Nanobody variants against a Methylobacterium nuclear transport factor 2 family protein

Target sequence: MSHGQAHIQHGSARGEALVEAWNRSDRAYVVAQLADTVRLEAGRPKMPGSTSVFRLTTKAAFEAELAAFPGALPMFSIVGLFEGLNTICLVLEDTDGDALAVTIEMDDDGKIACIVSYREGAAEA

Starting nanobody (VHH): QLQLVESGGGLVQAGGSMRLSCAASRNIENYGMGWHRQAPGKQRELVAKIIGSTTDYADSVKGRFTISRDNTKNTVYLQMNSLKVEDTAVYYCAARKSVINGLYWGQGTQVTVSS

The two are predicted to dock like this:
């Protein structure tokens, strides 16, 4: 049985759709979900305060980074998913076994306004 | 759990050359790879990156530095020529497989350019 089971599950709609689109490398779908002024802070090390986190501040910048990446986007499986009123929290695992925690906040128009990710097992030197 | 280990740093006279290496613990063919540097009291800055076959460089190093990679050896190189005192910094290898994964970092290698 695919994800299209007869029972509607409350927590399955948006977070799963985002990951499914990402796994298809559907960059256009992902970008369409973003506010023009979306903020991203990705891959924060375990040691807070590092200035080396990857940061983007616009939808156009996010789209450019997706277009610059070689090949297909890395595929994720969902290990955990929580959806609140304006928040999605995901725990993802990629095909290399690397885990990623992602928080997503929506604005009043339902567009993604903020994405923060944390990588489990990040190198600490 | 990608690990990156830099080597090849040290002391060099201005005008000299040095080659840095970054050994990765797994295949890096699908990663964007780069070198960043951090001088004392400054923020870490991108020096060079290679994504697929496309390279890009900070203006301050264009024509002097060359990034390359050997995917069969899981290794990225930075050839630094015509070194200047202002190139003194800790150099870090970095890798990224997607915009949301962020950067994997090495421990860094010190490069000191003396006049």

The site on this nuclear transport factor 2 family protein combined a hydrophobic patch (target W22, F54, F62, L66 and F69) bordered by E65, an acidic cluster (target D94, D96 and D98), and a strand carrying target S117 and R119. The starting nanobody engaged it mainly through CDR3, with support from its R26 in CDR1, I51 in CDR2 and framework W105. Numbering is sequential along each chain and follows no antibody scheme.

All structures and outcomes here were computed by a prediction model, so real binding may differ. Each variant was built on and compared with the template, meaning the best design so far. Changes were always in the nanobody, and target residues are labelled as such.

Variant 1. R96P and L103A changed CDR3, where R96 had lain against target F54 and F69 and formed a salt bridge with E65, and the L103 backbone had hydrogen-bonded to target R119. The variant scored far below the template. No reliable pose emerged, so its contacts could not be read. Proline may have both removed a charge pair and distorted the loop.

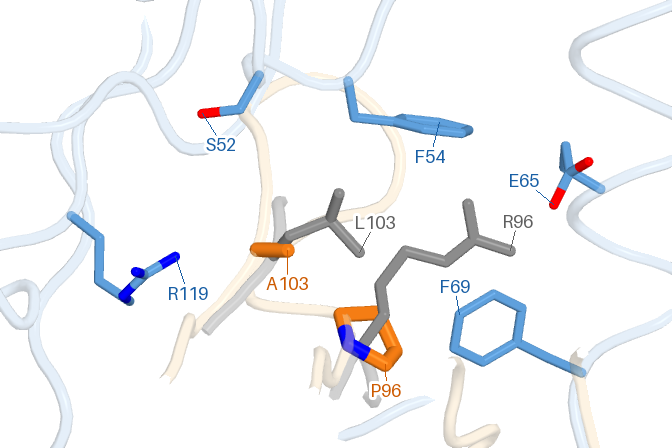
R96P and L103A overlaid on the template pose near target F54, E65 and R119, with old side chains gray, new ones orange and target residues blue. These views use one predicted model apiece and draw its polar contacts as dashes; only those that persist from model to model count as bonds in the text.

Variant 2. I51W replaced a CDR2 residue touching target A68 and F69, and V99H replaced a CDR3 residue nestled among target W22, F54, F62, E65 and L66. Predicted binding was weaker. W51 met target F69 and P70, while H99 hydrogen-bonded to the target E65 backbone but lost W22 and F62. A polar ring probably suited this hydrophobic patch poorly, though the bulky tryptophan may have contributed.

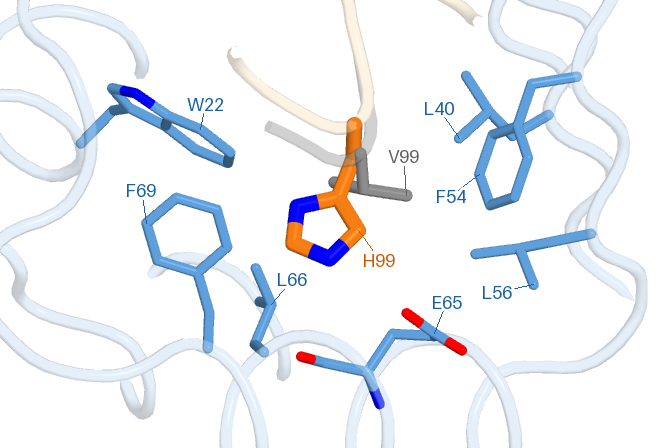
V99H among target W22, F54, E65 and L66.

Variant 3. N101D and Y104F altered CDR3, where N101 had only grazed the target and Y104 had hydrogen-bonded to target D98 while resting on R119. The pair was predicted to be neutral. D101 gained a salt bridge with target R119, and F104 stayed against that arginine without the hydrogen bond to target D98. The gain and loss may have cancelled.

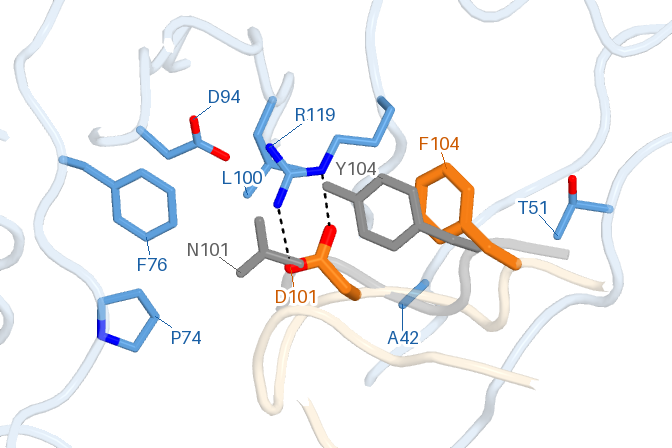
N101D and Y104F near target D94, L100 and R119.

Variant 4. K97F and I100W put aromatic rings into CDR3. K97 had formed salt bridges with target D94, D96 and D98, and I100 had sat against target W22, F76 and L100. The variant was predicted to bind much worse and could not be placed with confidence. Lost charge pairing, crowding by tryptophan, or both could have been responsible.

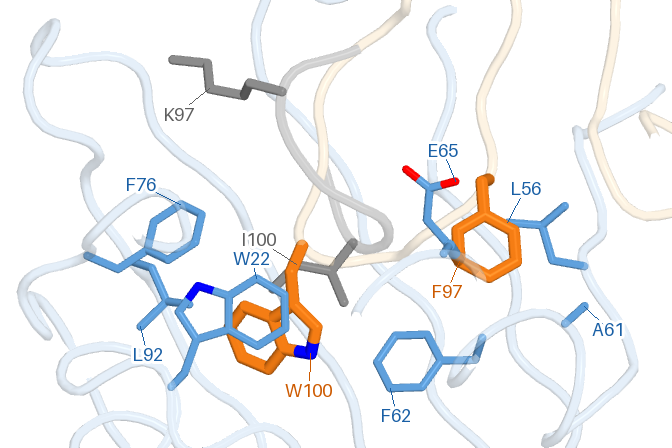
K97F and I100W with target W22, F62, E65 and F76.

Variant 5. G32L added a side chain at a CDR1 position with no steady target contact, and N101D charged the lightly engaged asparagine. The modelled interface improved, and this variant became the template. L32 reached target F69, and D101 formed a salt bridge with target R119. Either contact could have helped, as could a new backbone hydrogen bond between nanobody L103 and target S52.

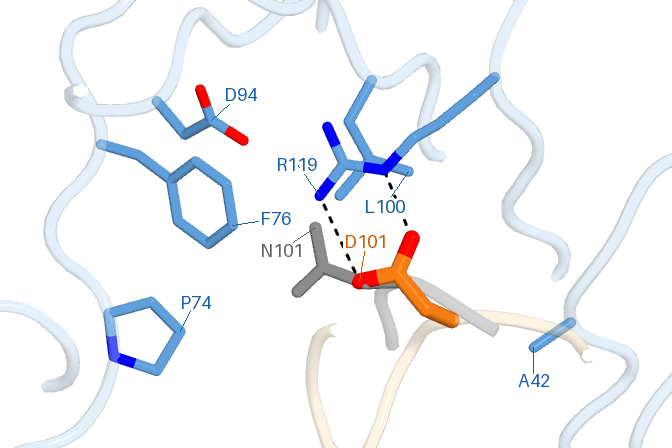
N101D beside target F76, L100 and R119.

Variant 6. G102P and L103Y changed neighbouring CDR3 residues. G102 had brushed target A42, G43, S52 and F54, while L103 had touched target S52 and F54 and hydrogen-bonded to the former through its backbone. Predicted binding was stronger, and both changes were carried forward. P102 settled against target A42, G43 and R119, and Y103 spread across target S52, V53 and F54. Proline probably filled space and stiffened the loop, while tyrosine offered a broader surface.

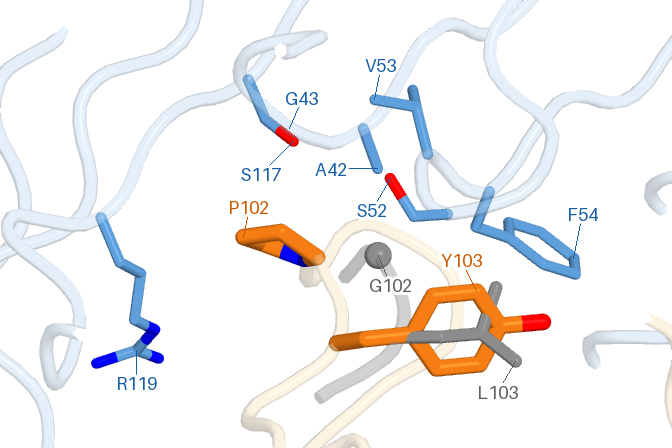
G102P and L103Y with target A42, G43, S52, V53 and F54.

Variant 7. R96I and D101V made two charged residues hydrophobic. R96 had contacted target F54 and paired with E65, and D101 had paired with target R119. This variant scored below the template. I96 touched target F69, V101 made only glancing contact, and neither could form a salt bridge. The added hydrophobic surface apparently did not make up for that.

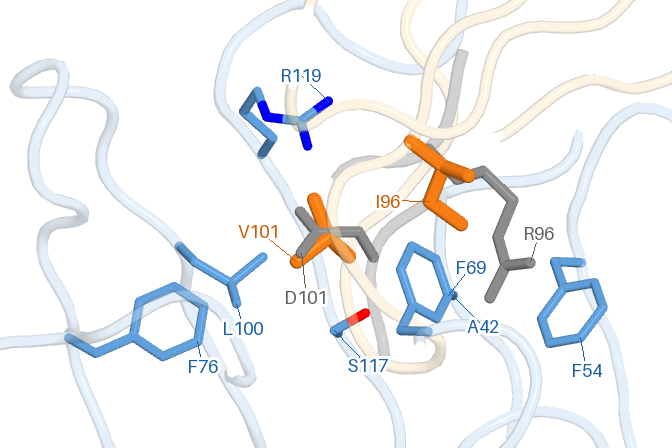
R96I and D101V near target F54, F69 and R119.

Variant 8. L32G and D101N restored the starting residues where L32 had touched target F69 and D101 had paired with target R119. The combination was predicted to be beneficial and became the template. G32 and N101 hardly met the target, but nanobody K49 gained a salt bridge with target E65, P102 reached target L100, and Y104 hydrogen-bonded to target D98. Since the opposite changes had been favored in variant 5, the preference here probably depended on the loop containing P102 and Y103.

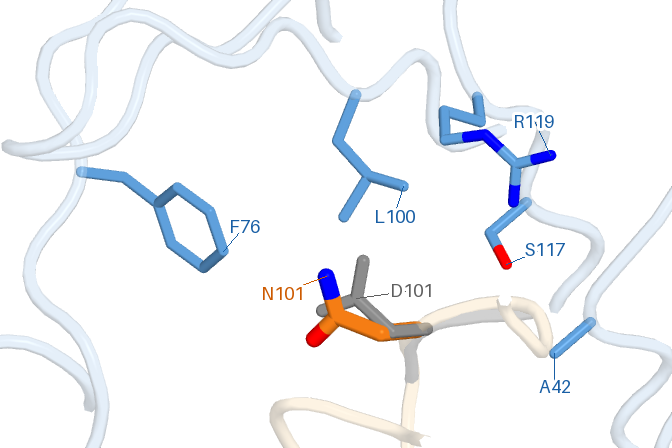
D101N beside target A42, L100 and R119.

Variant 9. R96E reversed the charge facing target E65, and P102A replaced the ring lying against target A42, G43, L100, Y118 and R119. Predicted binding was far weaker, with no dependable pose to inspect. Repulsion between the new glutamate and target E65 was a plausible cause, perhaps compounded by a looser loop.

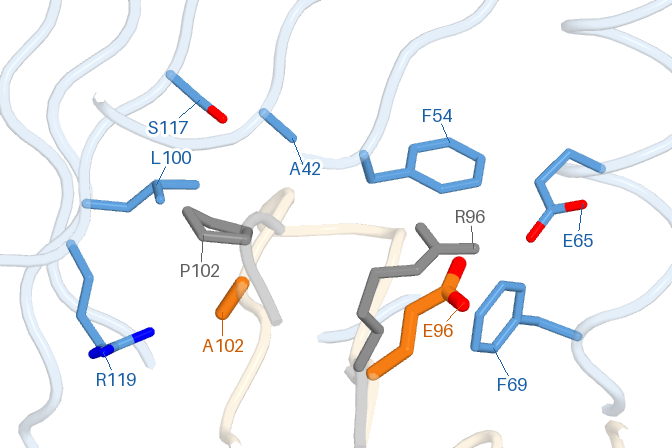
R96E and P102A overlaid on the template pose near target A42, F54, E65 and R119.

Variant 10. R96S shortened the residue contacting target F54 and E65, and N101D changed one that had skimmed target A42 and L100. The modelled interface deteriorated sharply. S96 and the D101 backbone hydrogen-bonded to target R55, and D101 paired with target R119. Nanobody S98 and Y103 also met target R55, while P102 left target A42, suggesting that CDR3 had shifted without its arginine anchor.

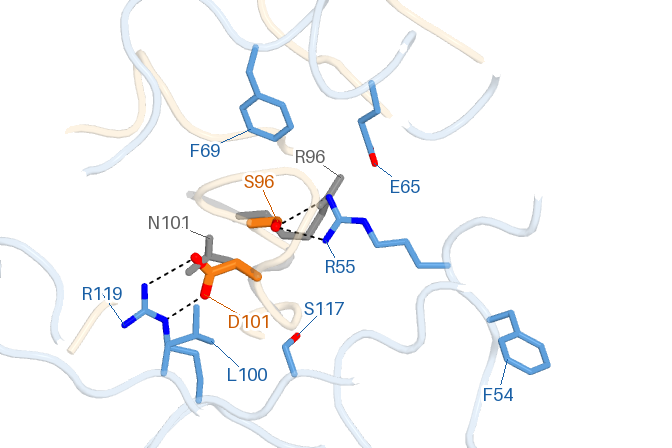
R96S and N101D with target F54, R55, E65 and R119.

Variant 11. S98F enlarged a small CDR3 residue lying against target W22 and P74, and P102Q replaced the proline between target A42 and R119. The variant scored far below the template, and its placement was uncertain. Phenylalanine may have been too large for its space, and glutamine would not have constrained the backbone as proline did.

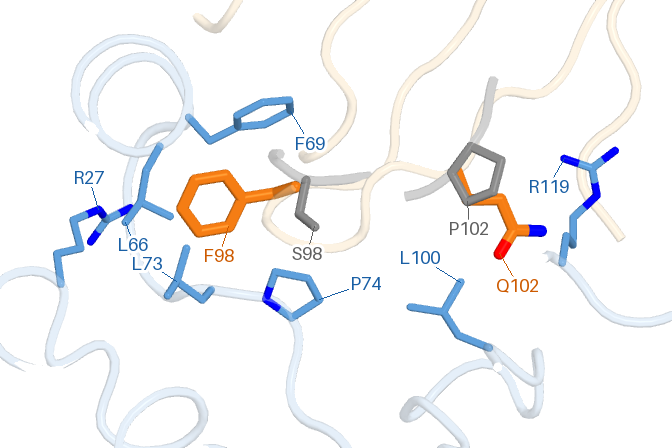
S98F and P102Q overlaid on the template pose near target F69, P74, L100 and R119.

Variant 12. G32E added an acid where glycine had grazed target F69, and V99L lengthened the side chain among target W22, F62, E65 and L66. Predicted binding was essentially unchanged. L99 kept those contacts and added target L40, whereas E32 sat near the like charge of target E65. Leucine seemed to be accommodated, although a gain there could have masked a cost from the glutamate.

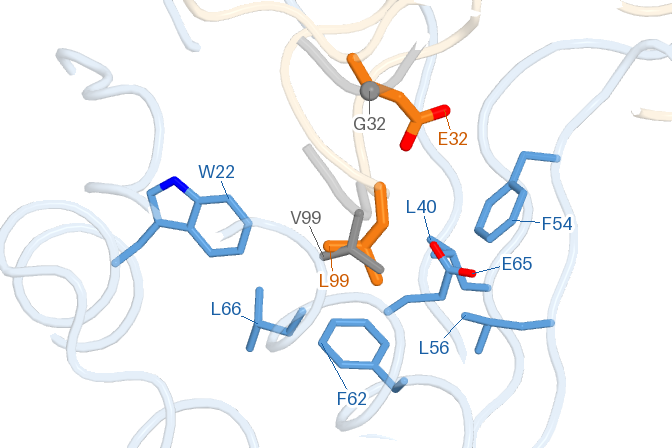
G32E and V99L with target W22, L40, F62 and E65.

Variant 13. R96Y replaced the arginine at target F54 and E65, and V99A trimmed the valine at target W22, F62, E65 and L66. Together they were predicted to be strongly deleterious. The model gave no trustworthy pose, but tyrosine could not have kept the salt bridge, and alanine probably left the hydrophobic patch underfilled.

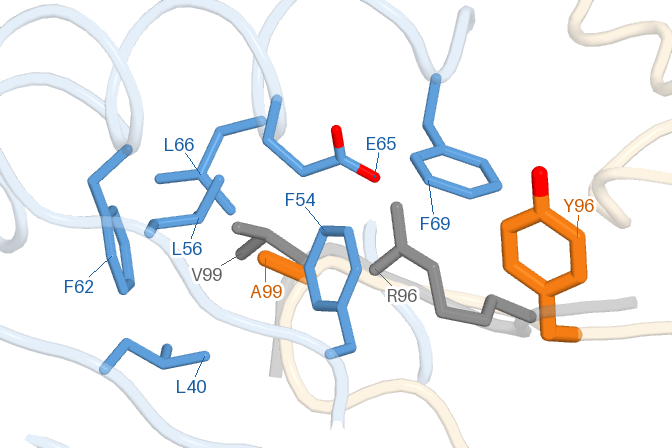
R96Y and V99A near target F54, F62, E65 and L66.

Variant 14. G32V changed the glycine near target F69, and Y103L replaced the tyrosine covering target S52, V53 and F54. The variant was predicted to bind worse. V32 touched target F69, while L103 kept target F54 and the backbone hydrogen bond to R119 but lost S52 and V53. That narrower coverage was a likely reason, though nanobody K97 also lost its salt bridge with target D98.

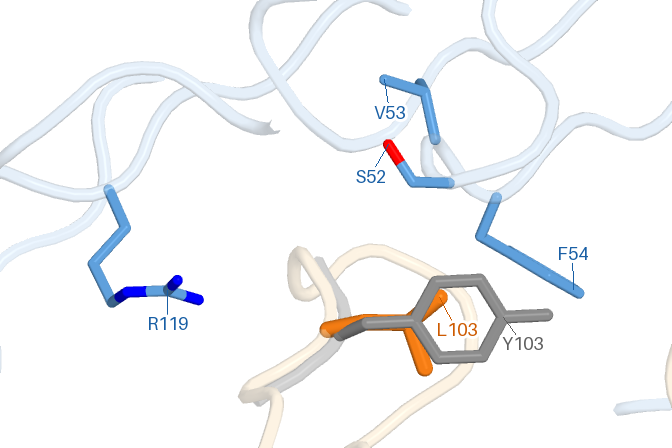
Y103L beside target S52, V53, F54 and R119.

Variant 15. R96K swapped the basic residue at target F54 and E65, and P102G removed the ring contacting target A42, G43, L100, Y118 and R119. The modelled interface deteriorated. K96 preserved the arginine's contacts, including the salt bridge, whereas G102 scarcely reached the target. This pointed toward the loss of proline, without establishing that lysine was as good as arginine.

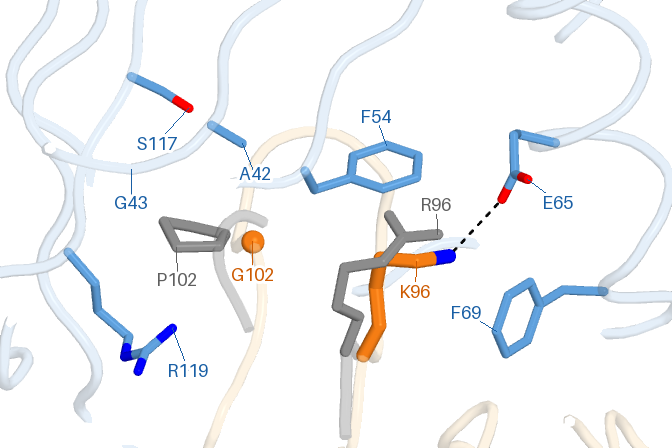
R96K and P102G with target A42, F54, E65 and R119.

Variant 16. P102Y and Y104W enlarged two residues adjoining target R119. P102 had also touched target A42, G43, L100 and Y118, and Y104 had hydrogen-bonded to target D98. Predicted binding was much weaker. Y102 hydrogen-bonded to target R119 and E120 but left A42 and G43, and W104 touched target D98 without a hydrogen bond. Nanobody framework residues Q43 and R44 lost contacts with target T51, so the added bulk may have displaced that edge of the interface.

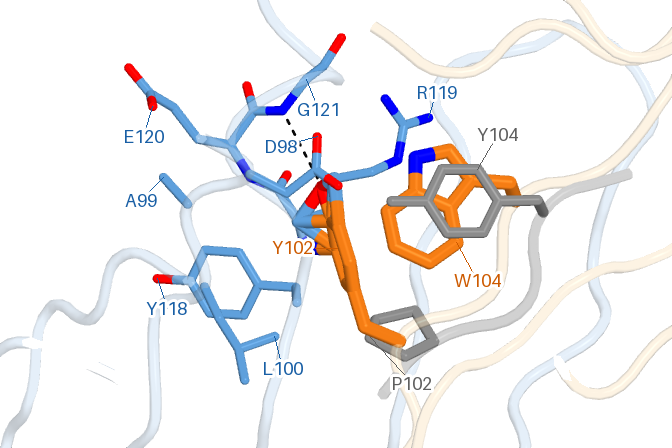
P102Y and Y104W near target D98, Y118, R119 and E120.

Variant 17. P102A replaced the proline seated between target A42 and R119, and Y103D replaced the ring on target S52, V53 and F54. The pair scored below the template. A102 retained only target R119, and D103 only its backbone hydrogen bond to that residue, so lost packing was the likely cost. The milder outcome than in variant 9, which shared P102A, suggested that R96E was more damaging than Y103D.

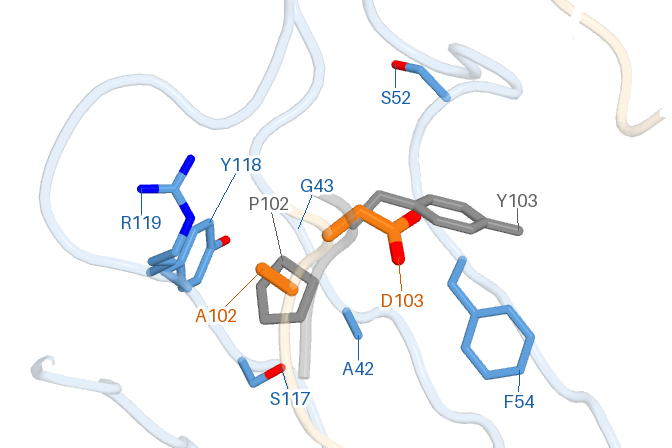
P102A and Y103D with target A42, S52, F54 and R119.

Variant 18. V99I enlarged the valine among target W22, F62, E65 and L66, and Y103E put an acid where tyrosine had covered target S52, V53 and F54. The changes were predicted to be deleterious. I99 gained target L40, F54 and F69 but lost W22, and E103 kept only the backbone hydrogen bond to target R119. Nanobody K97 also lost salt bridges with target D94 and D98. These losses probably outweighed the extra hydrophobic contact.

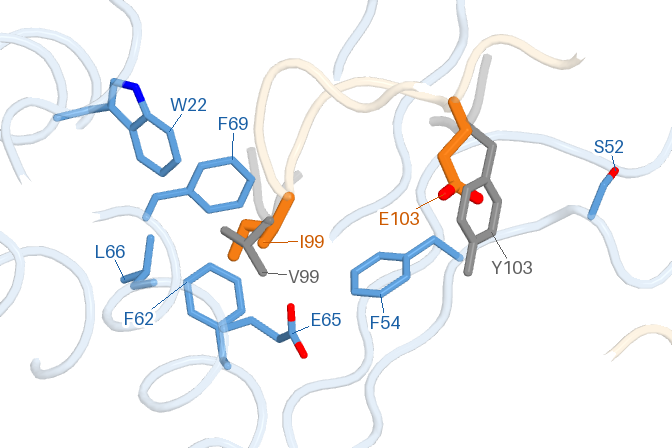
V99I and Y103E near target W22, S52, F54 and F62.

Variant 19. R96P replaced the arginine contacting target F54 and E65, and P102F put a larger ring in the space bounded by target A42, G43, L100, Y118 and R119. The variant was predicted to bind far worse, and no pose was credible enough to explain why. As in variant 1, proline at 96 may have disrupted the loop, here with possible crowding from phenylalanine.

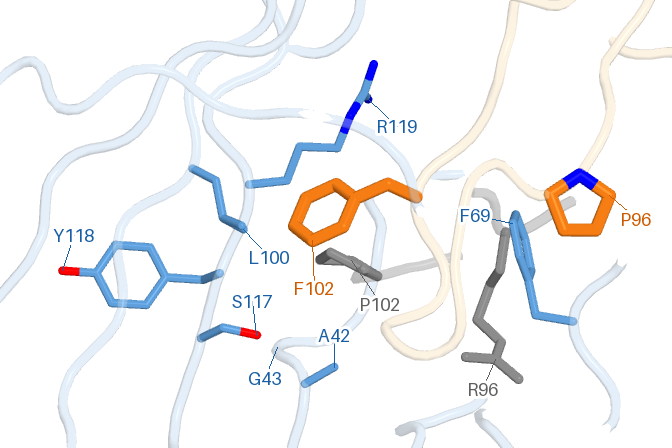
R96P and P102F with target A42, G43, F69 and R119.

The best design was variant 8, which differed from the start only by G102P and L103Y. It scored far above the starting nanobody, and its interface was predicted with confidence.

Final nanobody: QLQLVESGGGLVQAGGSMRLSCAASRNIENYGMGWHRQAPGKQRELVAKIIGSTTDYADSVKGRFTISRDNTKNTVYLQMNSLKVEDTAVYYCAARKSVINPYYWGQGTQVTVSS

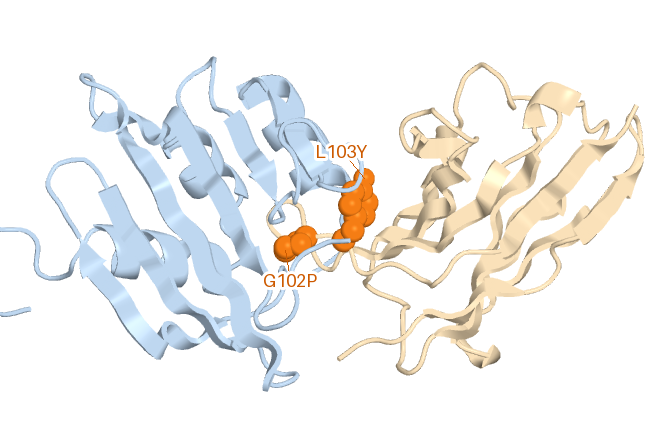
The final complex, with the target pale blue, the nanobody pale orange and the side chains of P102 and Y103 as orange spheres.

The predictions favored a CDR3 with a hydrophobic center and positive charges facing the target's acids. Nanobody R96 paired with target E65, joined by K49, while nanobody K97 met the target D94, D96 and D98 cluster, supported by R26. A small S98 and medium aliphatic residues at 99 and 100 fitted around target W22, with leucine apparently tolerated at 99. Proline was preferred at 102, against target A42, G43 and R119, and tyrosine at 103, across target S52 to F54. Nanobody Y104 added a hydrogen bond to target D98. With P102 and Y103 present, glycine at 32 and asparagine at 101 were favored together despite making little contact.

The predictions argued against removing the positive charge at 96 or 97, placing large aromatics at 98, 100 or 102, using a polar or very small residue at 99, giving up proline at 102, or putting leucine or an acid at 103. Because changes came in pairs, these single-position preferences remained inferences.